Student: Our target is the R3H domain-containing protein from the nematode Gongylonema pulchrum, and the binder is a 74-residue minibinder. What are we looking at? Here are the two chains.
Target sequence: MHKNAKDRHMLLQLEEHMIKLVKDPERNSQKFPAMSSYNRMLVHRVAAFFGLDHNVDQNGTAVVVNKTSHTRLFWTCL
Starting binder sequence: MSRSELLEMMREIFRNNPELRRRFFEAQSREERFEILFEMAEQGNDEEFLNSPAEQIFFGKDAGAQAAFVAELQ

Predicted complex (target, then binder):
Amino acid sequence: MHKNAKDRHMLLQLEEHMIKLVKDPERNSQKFPAMSSYNRMLVHRVAAFFGLDHNVDQNGTAVVVNKTSHTRLFWTCL
Amino acid sequence: MSRSELLEMMREIFRNNPELRRRFFEAQSREERFEILFEMAEQGNDEEFLNSPAEQIFFGKDAGAQAAFVAELQ
């Protein structure tokens, strides 16, 4: 999965965005920018880690994540 | 690639890797199944897999599409 420094940087940014969403009581959803298939797979993986619902949009270019009753902050290392 | 091409590609991967097949069909959550799909992409099929309808099937809004695809894959 983490093949290079770009992937690690991307994953850290995604984690920060997900944590910000989870902690924000005013927001239940985040649509991520259009990105490559590979980067969208990273979004799907990180969203699943936080218990967020994650779906690709109709155009297949952007992932939308949504809070669920199972959404949580994960503090335990993988 | 098309849906039927993806189906045949995954059947071939599972034929060559029975342990991966077992893990895929024993998976109890989307998260667990997603990890297995990602492993398949990393095993040298990543470009074809990423250019397939796999994301729409497994992470689109249509849960029936996923269930139908998995049933055909068995």

Tutor: The target chain may be just one domain of the full protein; R3H domains are generally known for binding single-stranded nucleic acids. Keep one caution in mind: all the structures and binding effects we discuss come out of a structure prediction model, and none has been tested at the bench.

Student: Where on the target does the binder sit?

Tutor: On a mixed surface. Target helices supply S37, Y38, R40, M41, H44, R45 and A48. Strands add D53, H54, N55, V56 and V63, and a loop adds D57 to G60. So there is a greasy, aromatic part around Y38 and M41, basic side chains nearby, and a polar edge around D53 to N55. In the starting model, the binder covers this with helix 3 (R30, F34, F38), helix 4 (L50), helix 5 (E55, Q56, F59) and K61 in a loop.

Student: Round 1 swaps F38->R/E55->M. In the parent sequence, F38 on helix 3 rests against the target's M41. E55 on helix 5 forms a salt bridge and a hydrogen bond with R40 and H44 respectively, and also touches V56. Is the double swap an upgrade?

Tutor: No, a predicted downgrade, so the parent sequence stays. The model no longer settles on a trustworthy placement, so there are no new contacts to read. A likely reason is charge: R38 brings a positive charge to a site already rich in basic residues, while M55 gives up the negative charge that pairs with R40. The two effects can't be separated here.

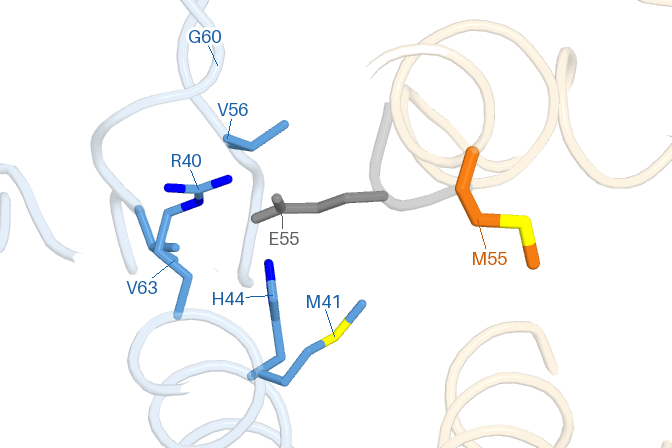
E55->M drawn over the earlier design's pose, near the target's R40, M41, H44 and V56, with the old side chain gray, the new one orange and the target's residues blue. Here and below, any dashes link polar atoms that lie close in one sampled model; the description keeps to bonds found in a majority of the models.

Student: Round 2 is L50->F. L50 is on helix 4, against the target's Y38 and M41. Claim: this variant is a better binder than the parent sequence. Agree or disagree?

Tutor: Disagree; the prediction has it about equal, and the parent sequence is kept. F50 still touches Y38 and M41, and its backbone gains a hydrogen bond to S37. Probably one greasy side chain simply stands in for another.

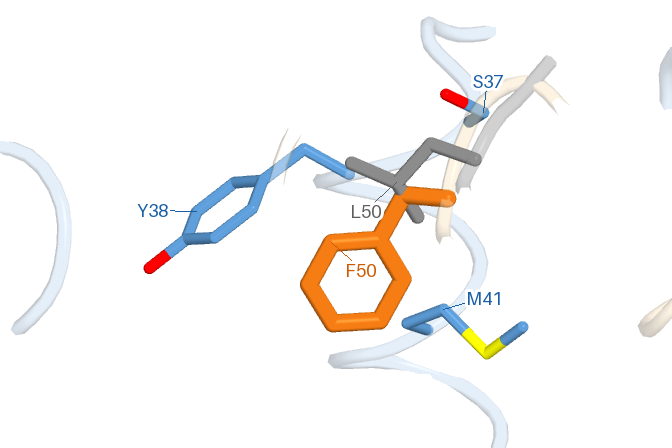
L50->F beside the target's S37, Y38 and M41.

Student: Round 3 is E35->T, on helix 3. E35 has no steady contact with the target. How should the variant be ranked against the parent sequence?

Tutor: Level with it, by prediction, so nothing is carried forward. T35 makes no steady contact either. The binder's neighbors trade places slightly, F38 picking up the target's H44 as F34 lets go of it. A position that doesn't touch the target plausibly has little direct say.

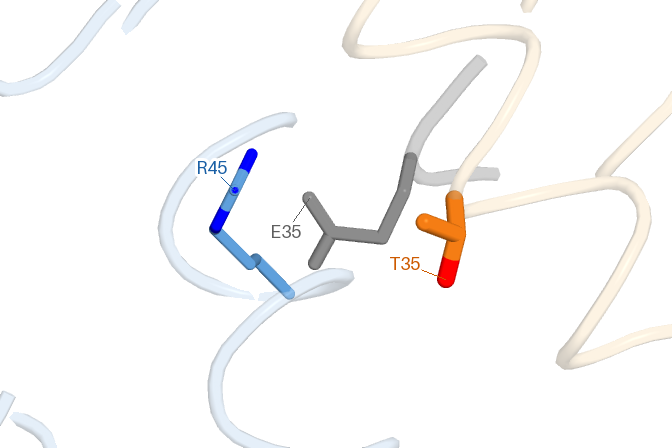
E35->T, with the target's R45 nearby.

Student: Round 4 is R30->N. R30, also on helix 3, forms a salt bridge with the target's D53 and hydrogen-bonds to the backbone of H54. Is N30 an upgrade?

Tutor: No, more of a sidegrade in the model's view, and the parent sequence stays. N30 loses both contacts, being shorter and uncharged. Elsewhere, the backbones of the binder's F59 and G60 gain hydrogen bonds to the target's N55, and F38 reaches H44 while F34 leaves it. Those gains may offset the loss.

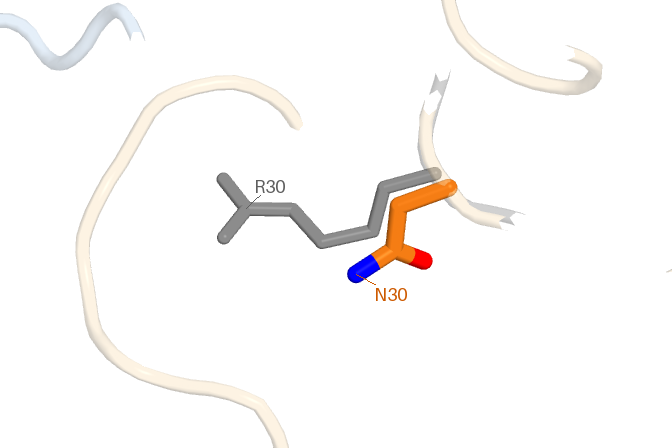
R30->N, with the old binder laid onto the new pose and no target residue close enough to be drawn.

Student: Round 5 joins E31->K/F38->I, both on helix 3. E31 makes only a marginal contact with the target's A48, and F38 leans on M41. Claim: the pair binds better than the parent sequence. Agree or disagree?

Tutor: Disagree; it's predicted to be about equal, so the parent sequence stands. K31 has no steady contact, while I38 touches M41 and also R45. I38 is still greasy, which may be why the contact with M41 survives.

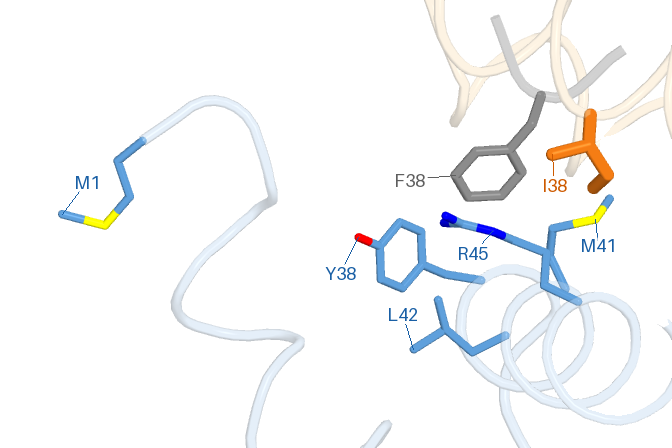
F38->I among the target's Y38, M41, L42 and R45.

Student: Round 6 is E31->T/F49->Y. E31 has that same marginal contact with A48, and F49 on helix 4 has no steady one. Where does this rank against the parent sequence?

Tutor: Level with it, as far as the model can tell, and it isn't adopted. T31 now sits against the target's A48, a modest contact between small side chains. Y49 still touches nothing steadily, and the binder's L50 loses M41. A small gain and a small loss may cancel.

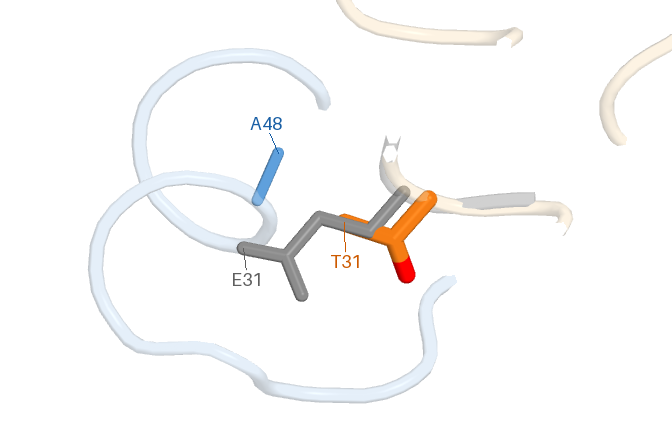
E31->T beside the target's A48, with the old binder laid onto the new pose.

Student: Round 7 is E31->D/V70->I. E31 we know; V70 is on helix 6, with no steady target contact. Is this an upgrade?

Tutor: Yes, a predicted upgrade, and both swaps enter the parent sequence. D31 forms a hydrogen bond with the target's H54, a sensible match for an acidic side chain, while I70 still has no steady contact. The new bond may help, but the swaps came together, so neither earns the credit alone.

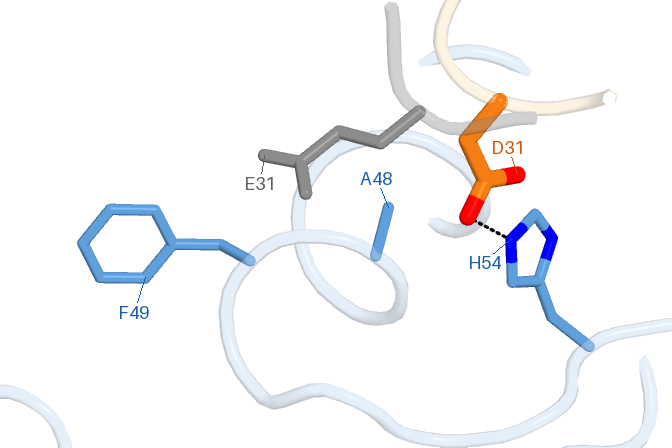
E31->D near the target's A48, F49 and H54.

Student: Round 8 is F34->H on helix 3. In the new parent sequence, F34 lies against the target's M41. Claim: H34 makes a better binder. Agree or disagree?

Tutor: Agree, it's expected to bind better, and H34 is carried forward. H34 hydrogen-bonds to the target's H54 and rests against it, while D31 loses its own bond to H54. The binder's F38 also gains H44. The likely reason is that histidine offers both polarity and an aromatic ring to a polar, aromatic partner.

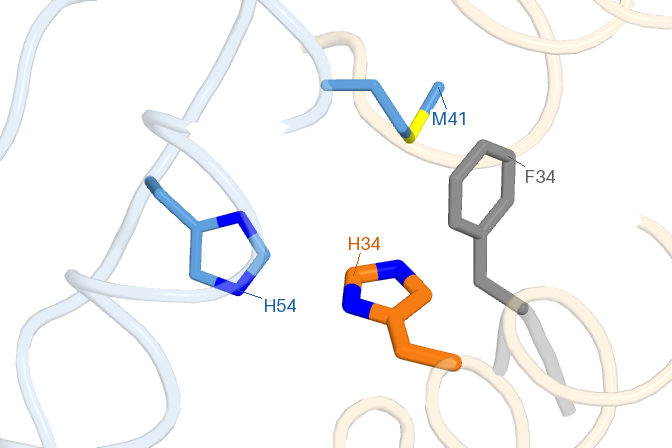
F34->H beside the target's M41 and H54.

Student: Round 9 is E55->D/K61->N. E55 still holds R40 and H44 and touches V56, and K61, in a loop, lies against the target's N55. How does the pair rank?

Tutor: Far below the parent sequence, by prediction, so it's dropped. The model gives no reliable pose for it. D55 keeps the negative charge but is shorter, so it may not reach R40 as well. K61->N changed too, so the blame can't be assigned.

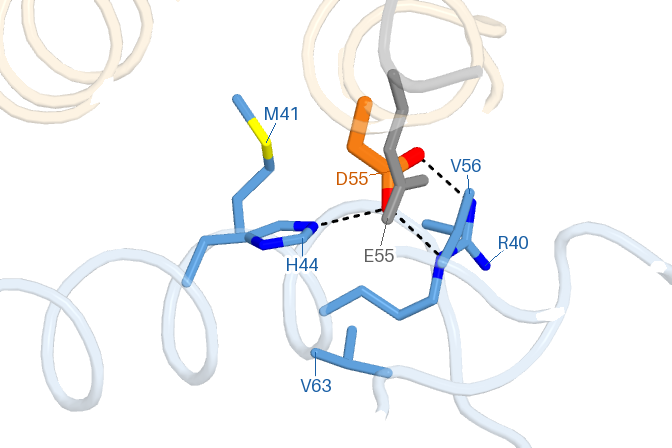
E55->D near the target's R40, M41, H44 and V56.

Student: Round 10 is D46->L on helix 4. D46 has no steady target contact. Is it an upgrade?

Tutor: Yes, a predicted upgrade, and L46 joins the parent sequence. L46 now rests against the target's Y38. Replacing a charged side chain with a greasy one probably suits that aromatic ring better.

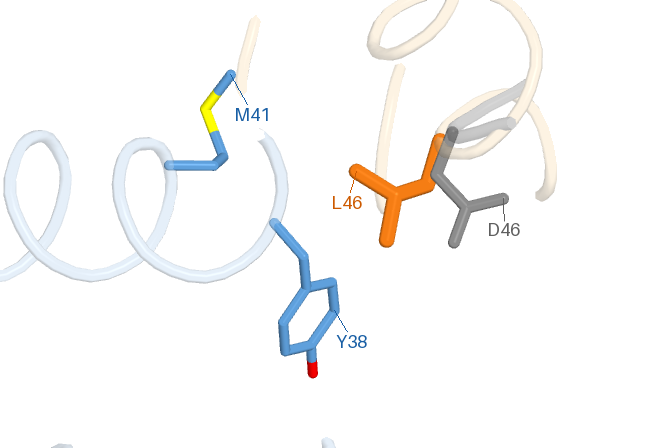
D46->L beside the target's Y38 and M41.

Student: Round 11 brings L50->F to this newer parent sequence, where L50 touches the target's S37, Y38 and M41. Claim: F50 binds better here. Agree or disagree?

Tutor: Disagree; it's predicted to bind far worse, and L50 stays. F50 keeps M41 and gains a backbone hydrogen bond to S37, but loses Y38. The same swap was neutral in round 2, so the surroundings matter. Perhaps the bulkier ring fits poorly now that L46 is close by, though other positions have changed as well.

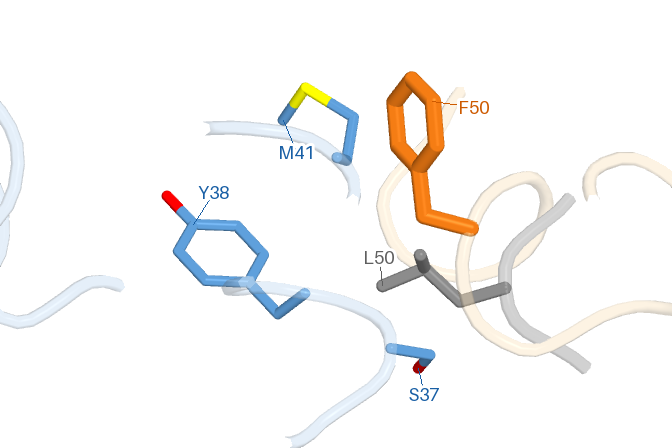
L50->F in the newer parent sequence, beside the target's S37, Y38 and M41.

Student: Round 12 is R30->F. R30 now has its salt bridge with D53, its hydrogen bond to the backbone of H54, and another hydrogen bond to N55. Where does F30 rank?

Tutor: Far below the parent sequence, in the model's estimate, so R30 is kept. F30 has no steady contact, although the backbones of F59 and G60 gain hydrogen bonds to the target's N55. Since N30 came out level in an earlier background, losing the charge may not be the whole story; a large greasy side chain probably suits this polar edge badly.

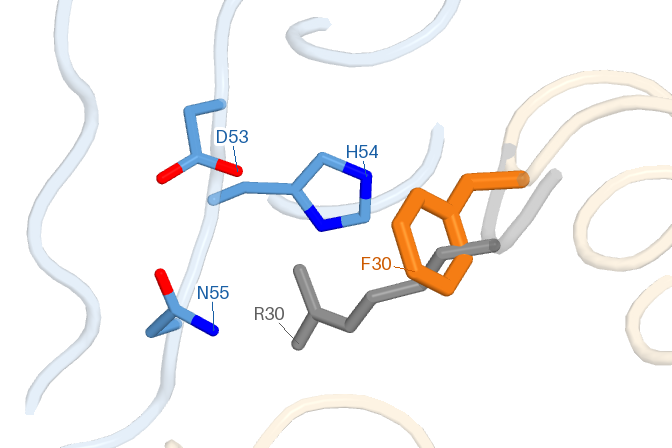
R30->F near the target's D53, H54 and N55.

Student: Round 13 is E48->A on helix 4. E48 has no steady target contact. Is it an upgrade?

Tutor: No, a large predicted downgrade, and E48 remains. A48 of the binder touches nothing steadily either, and L46 even gains the target's M41. The contacts don't explain this result.

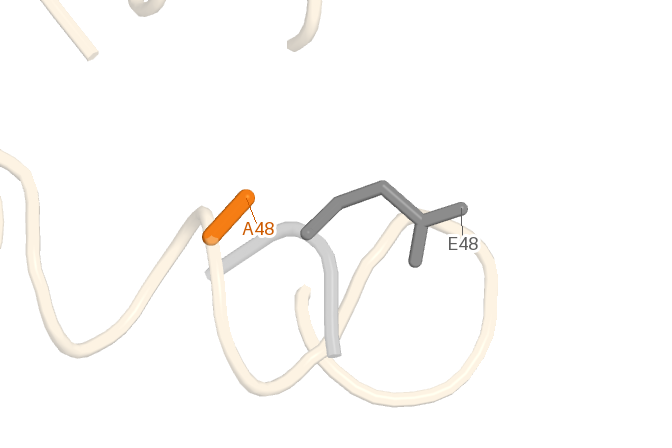
E48->A, with no target residue close enough to be drawn.

Student: Round 14 is F49->L/Q66->T, on helices 4 and 6. Neither old residue has a steady target contact. Claim: this pair is better than the parent sequence. Agree or disagree?

Tutor: Agree, it's modelled as the better binder, and both swaps are carried forward. Yet L49 and T66 make no steady target contact, so the interface gives no reason, and the credit can't be divided.

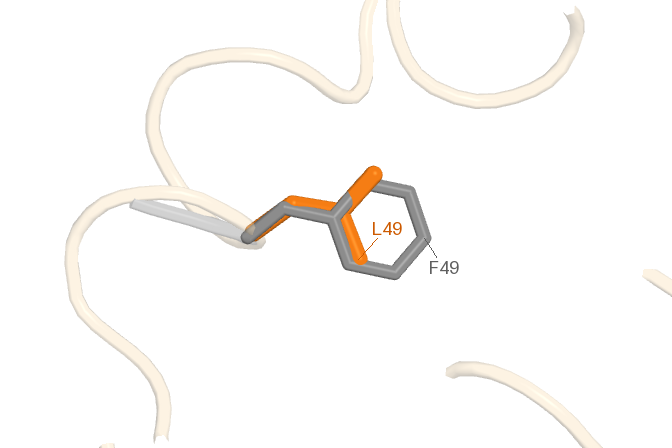
F49->L, with no target residue close enough to be drawn.

Student: Round 15 is S29->T/L50->F. S29 is in a loop without steady target contact; L50 touches the target's S37, Y38 and M41. How does it rank?

Tutor: Below the parent sequence, by prediction, so it isn't kept. T29 adds no contact. F50 holds M41 and a backbone hydrogen bond to S37 but loses Y38, and the binder's N51 gains a hydrogen bond to S37. The lost aromatic contact may matter, though the swaps are tested together.

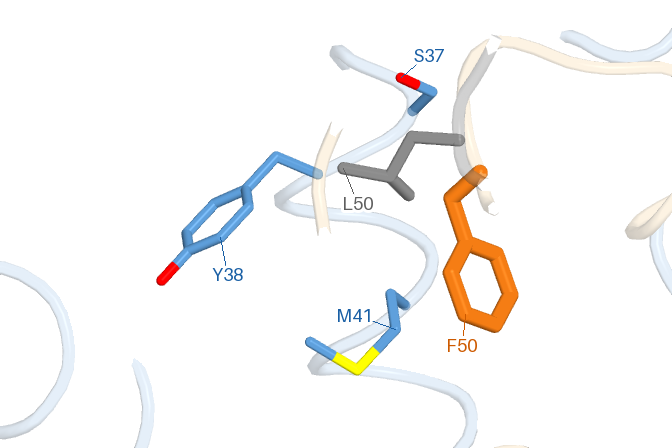
L50->F from the S29->T/L50->F pair, beside the target's S37, Y38 and M41.

Student: Round 16 is L50->F by itself, with L50 making those same three contacts. Is it an upgrade in this parent sequence?

Tutor: No, a predicted downgrade, and L50 stays. F50 keeps only M41. L46 gains M41 and N51 gains a hydrogen bond to S37, but neither seems to make up for it. With one swap, the drop belongs to F50, and a poor fit for its larger ring is a fair guess.

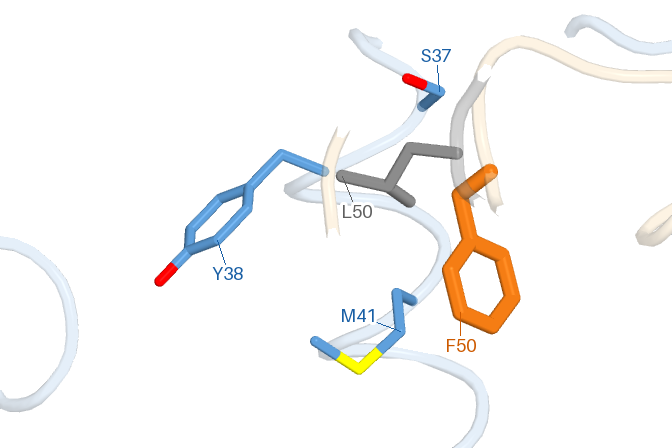
L50->F alone, beside the target's S37, Y38 and M41.

Student: Round 17 is I36->V/L50->F. I36 on helix 3 has no steady target contact, and L50 is as before. Claim: the pair binds better. Agree or disagree?

Tutor: Disagree; the model expects it to bind far worse, so the parent sequence holds. V36 touches nothing steadily, and F50 again keeps only M41. L46 gains M41 and N51 gains S37, but E55 loses its packing against the target's H44. That loss may add to the F50 problem; the share due to V36 is unclear.

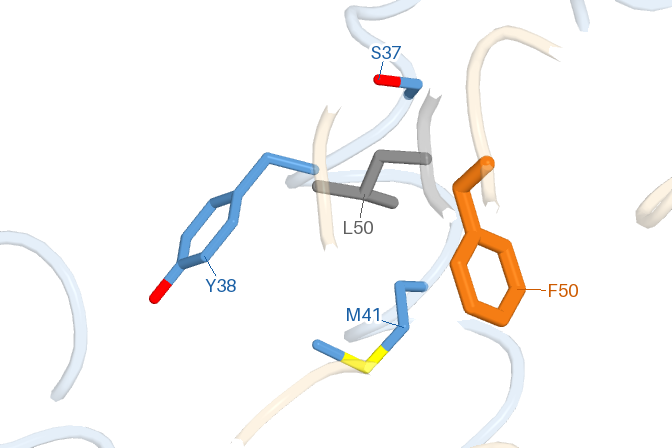
L50->F from the I36->V/L50->F pair, beside the target's S37, Y38 and M41.

Student: Round 18 is E26->S/L50->F. E26, on helix 2, has no steady target contact, and L50 still has its three. Where does it rank?

Tutor: Below the parent sequence, by prediction, and it's set aside. S26 makes no steady contact. F50 touches M41 alone, while N51 gains its hydrogen bond to S37. The bulkier ring remains the likeliest trouble, given round 16.

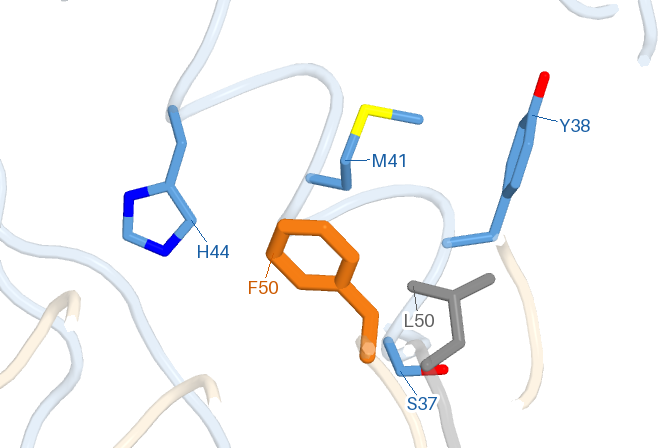
L50->F from the E26->S/L50->F pair, near the target's S37, Y38, M41 and H44.

Student: Round 19 is L50->F/A63->P. L50 has the same contacts, and A63 on helix 6 has no steady one. Is this an upgrade?

Tutor: No, a large predicted downgrade, and the parent sequence is unchanged. This time F50 keeps both Y38 and M41, and N51 gains S37, so losing Y38 can't be the whole explanation for F50's trouble. P63 touches nothing steadily, but proline often disturbs helices, which may contribute.

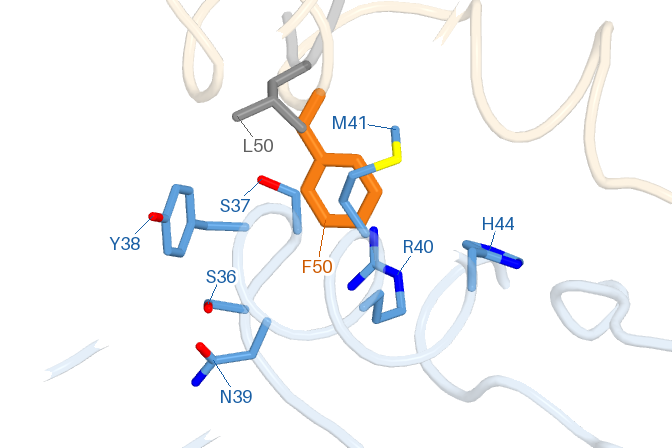
L50->F from the L50->F/A63->P pair, near the target's S37, Y38, M41 and H44.

Student: So which design is the overall best?

Tutor: The parent sequence left after round 14. It carries E31->D, F34->H, D46->L, F49->L, Q66->T and V70->I, and is predicted to bind far better than the start, with a confident modelled interface.
Final binder sequence: MSRSELLEMMREIFRNNPELRRRFFEAQSRDERHEILFEMAEQGNLEELLNSPAEQIFFGKDAGATAAFIAELQ

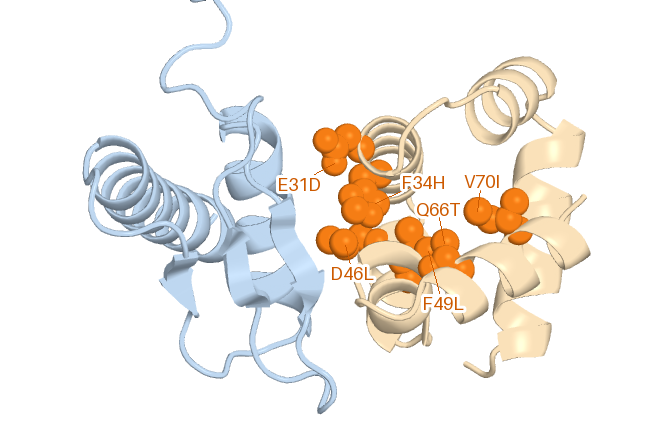
The whole final complex, with the target pale blue, the binder pale orange and the side chains that differ from the start shown as orange spheres.

Student: What does this target want from a binder, then?

Tutor: The predictions favor matching each part of the surface with its own chemistry. Against the target's Y38 and M41, they favor greasy side chains of the right size: L46 and L50 on the binder. F50 is tolerated in the starting sequence but does worse in every later background, so a bigger ring isn't a safe replacement. F38 extends the greasy contact to M41, H44, R45 and A48; isoleucine there comes out level alongside another swap, while arginine appears only in a failed pair.

Near the basic residues, they favor acids. E55 pairs with R40 and H44, and both pairs of swaps that alter it fare worse, though neither isolates it. E42 also forms a salt bridge with R45 in the final model.

At the polar edge, they favor R30 facing D53, H54 and N55, with phenylalanine the clear thing to avoid; asparagine is neutral in the starting sequence. H34 suits H54, and that gain comes from a single swap. F59 lies against H44 and H54 and shares backbone hydrogen bonds with V56, Q56 reaches the backbone of D57, and K61 rests on N55, but none of these three is tested alone.

Finally, be careful with residues that don't touch the target. E48->A is predicted to hurt badly, and F49->L/Q66->T to help, without contacts that say why.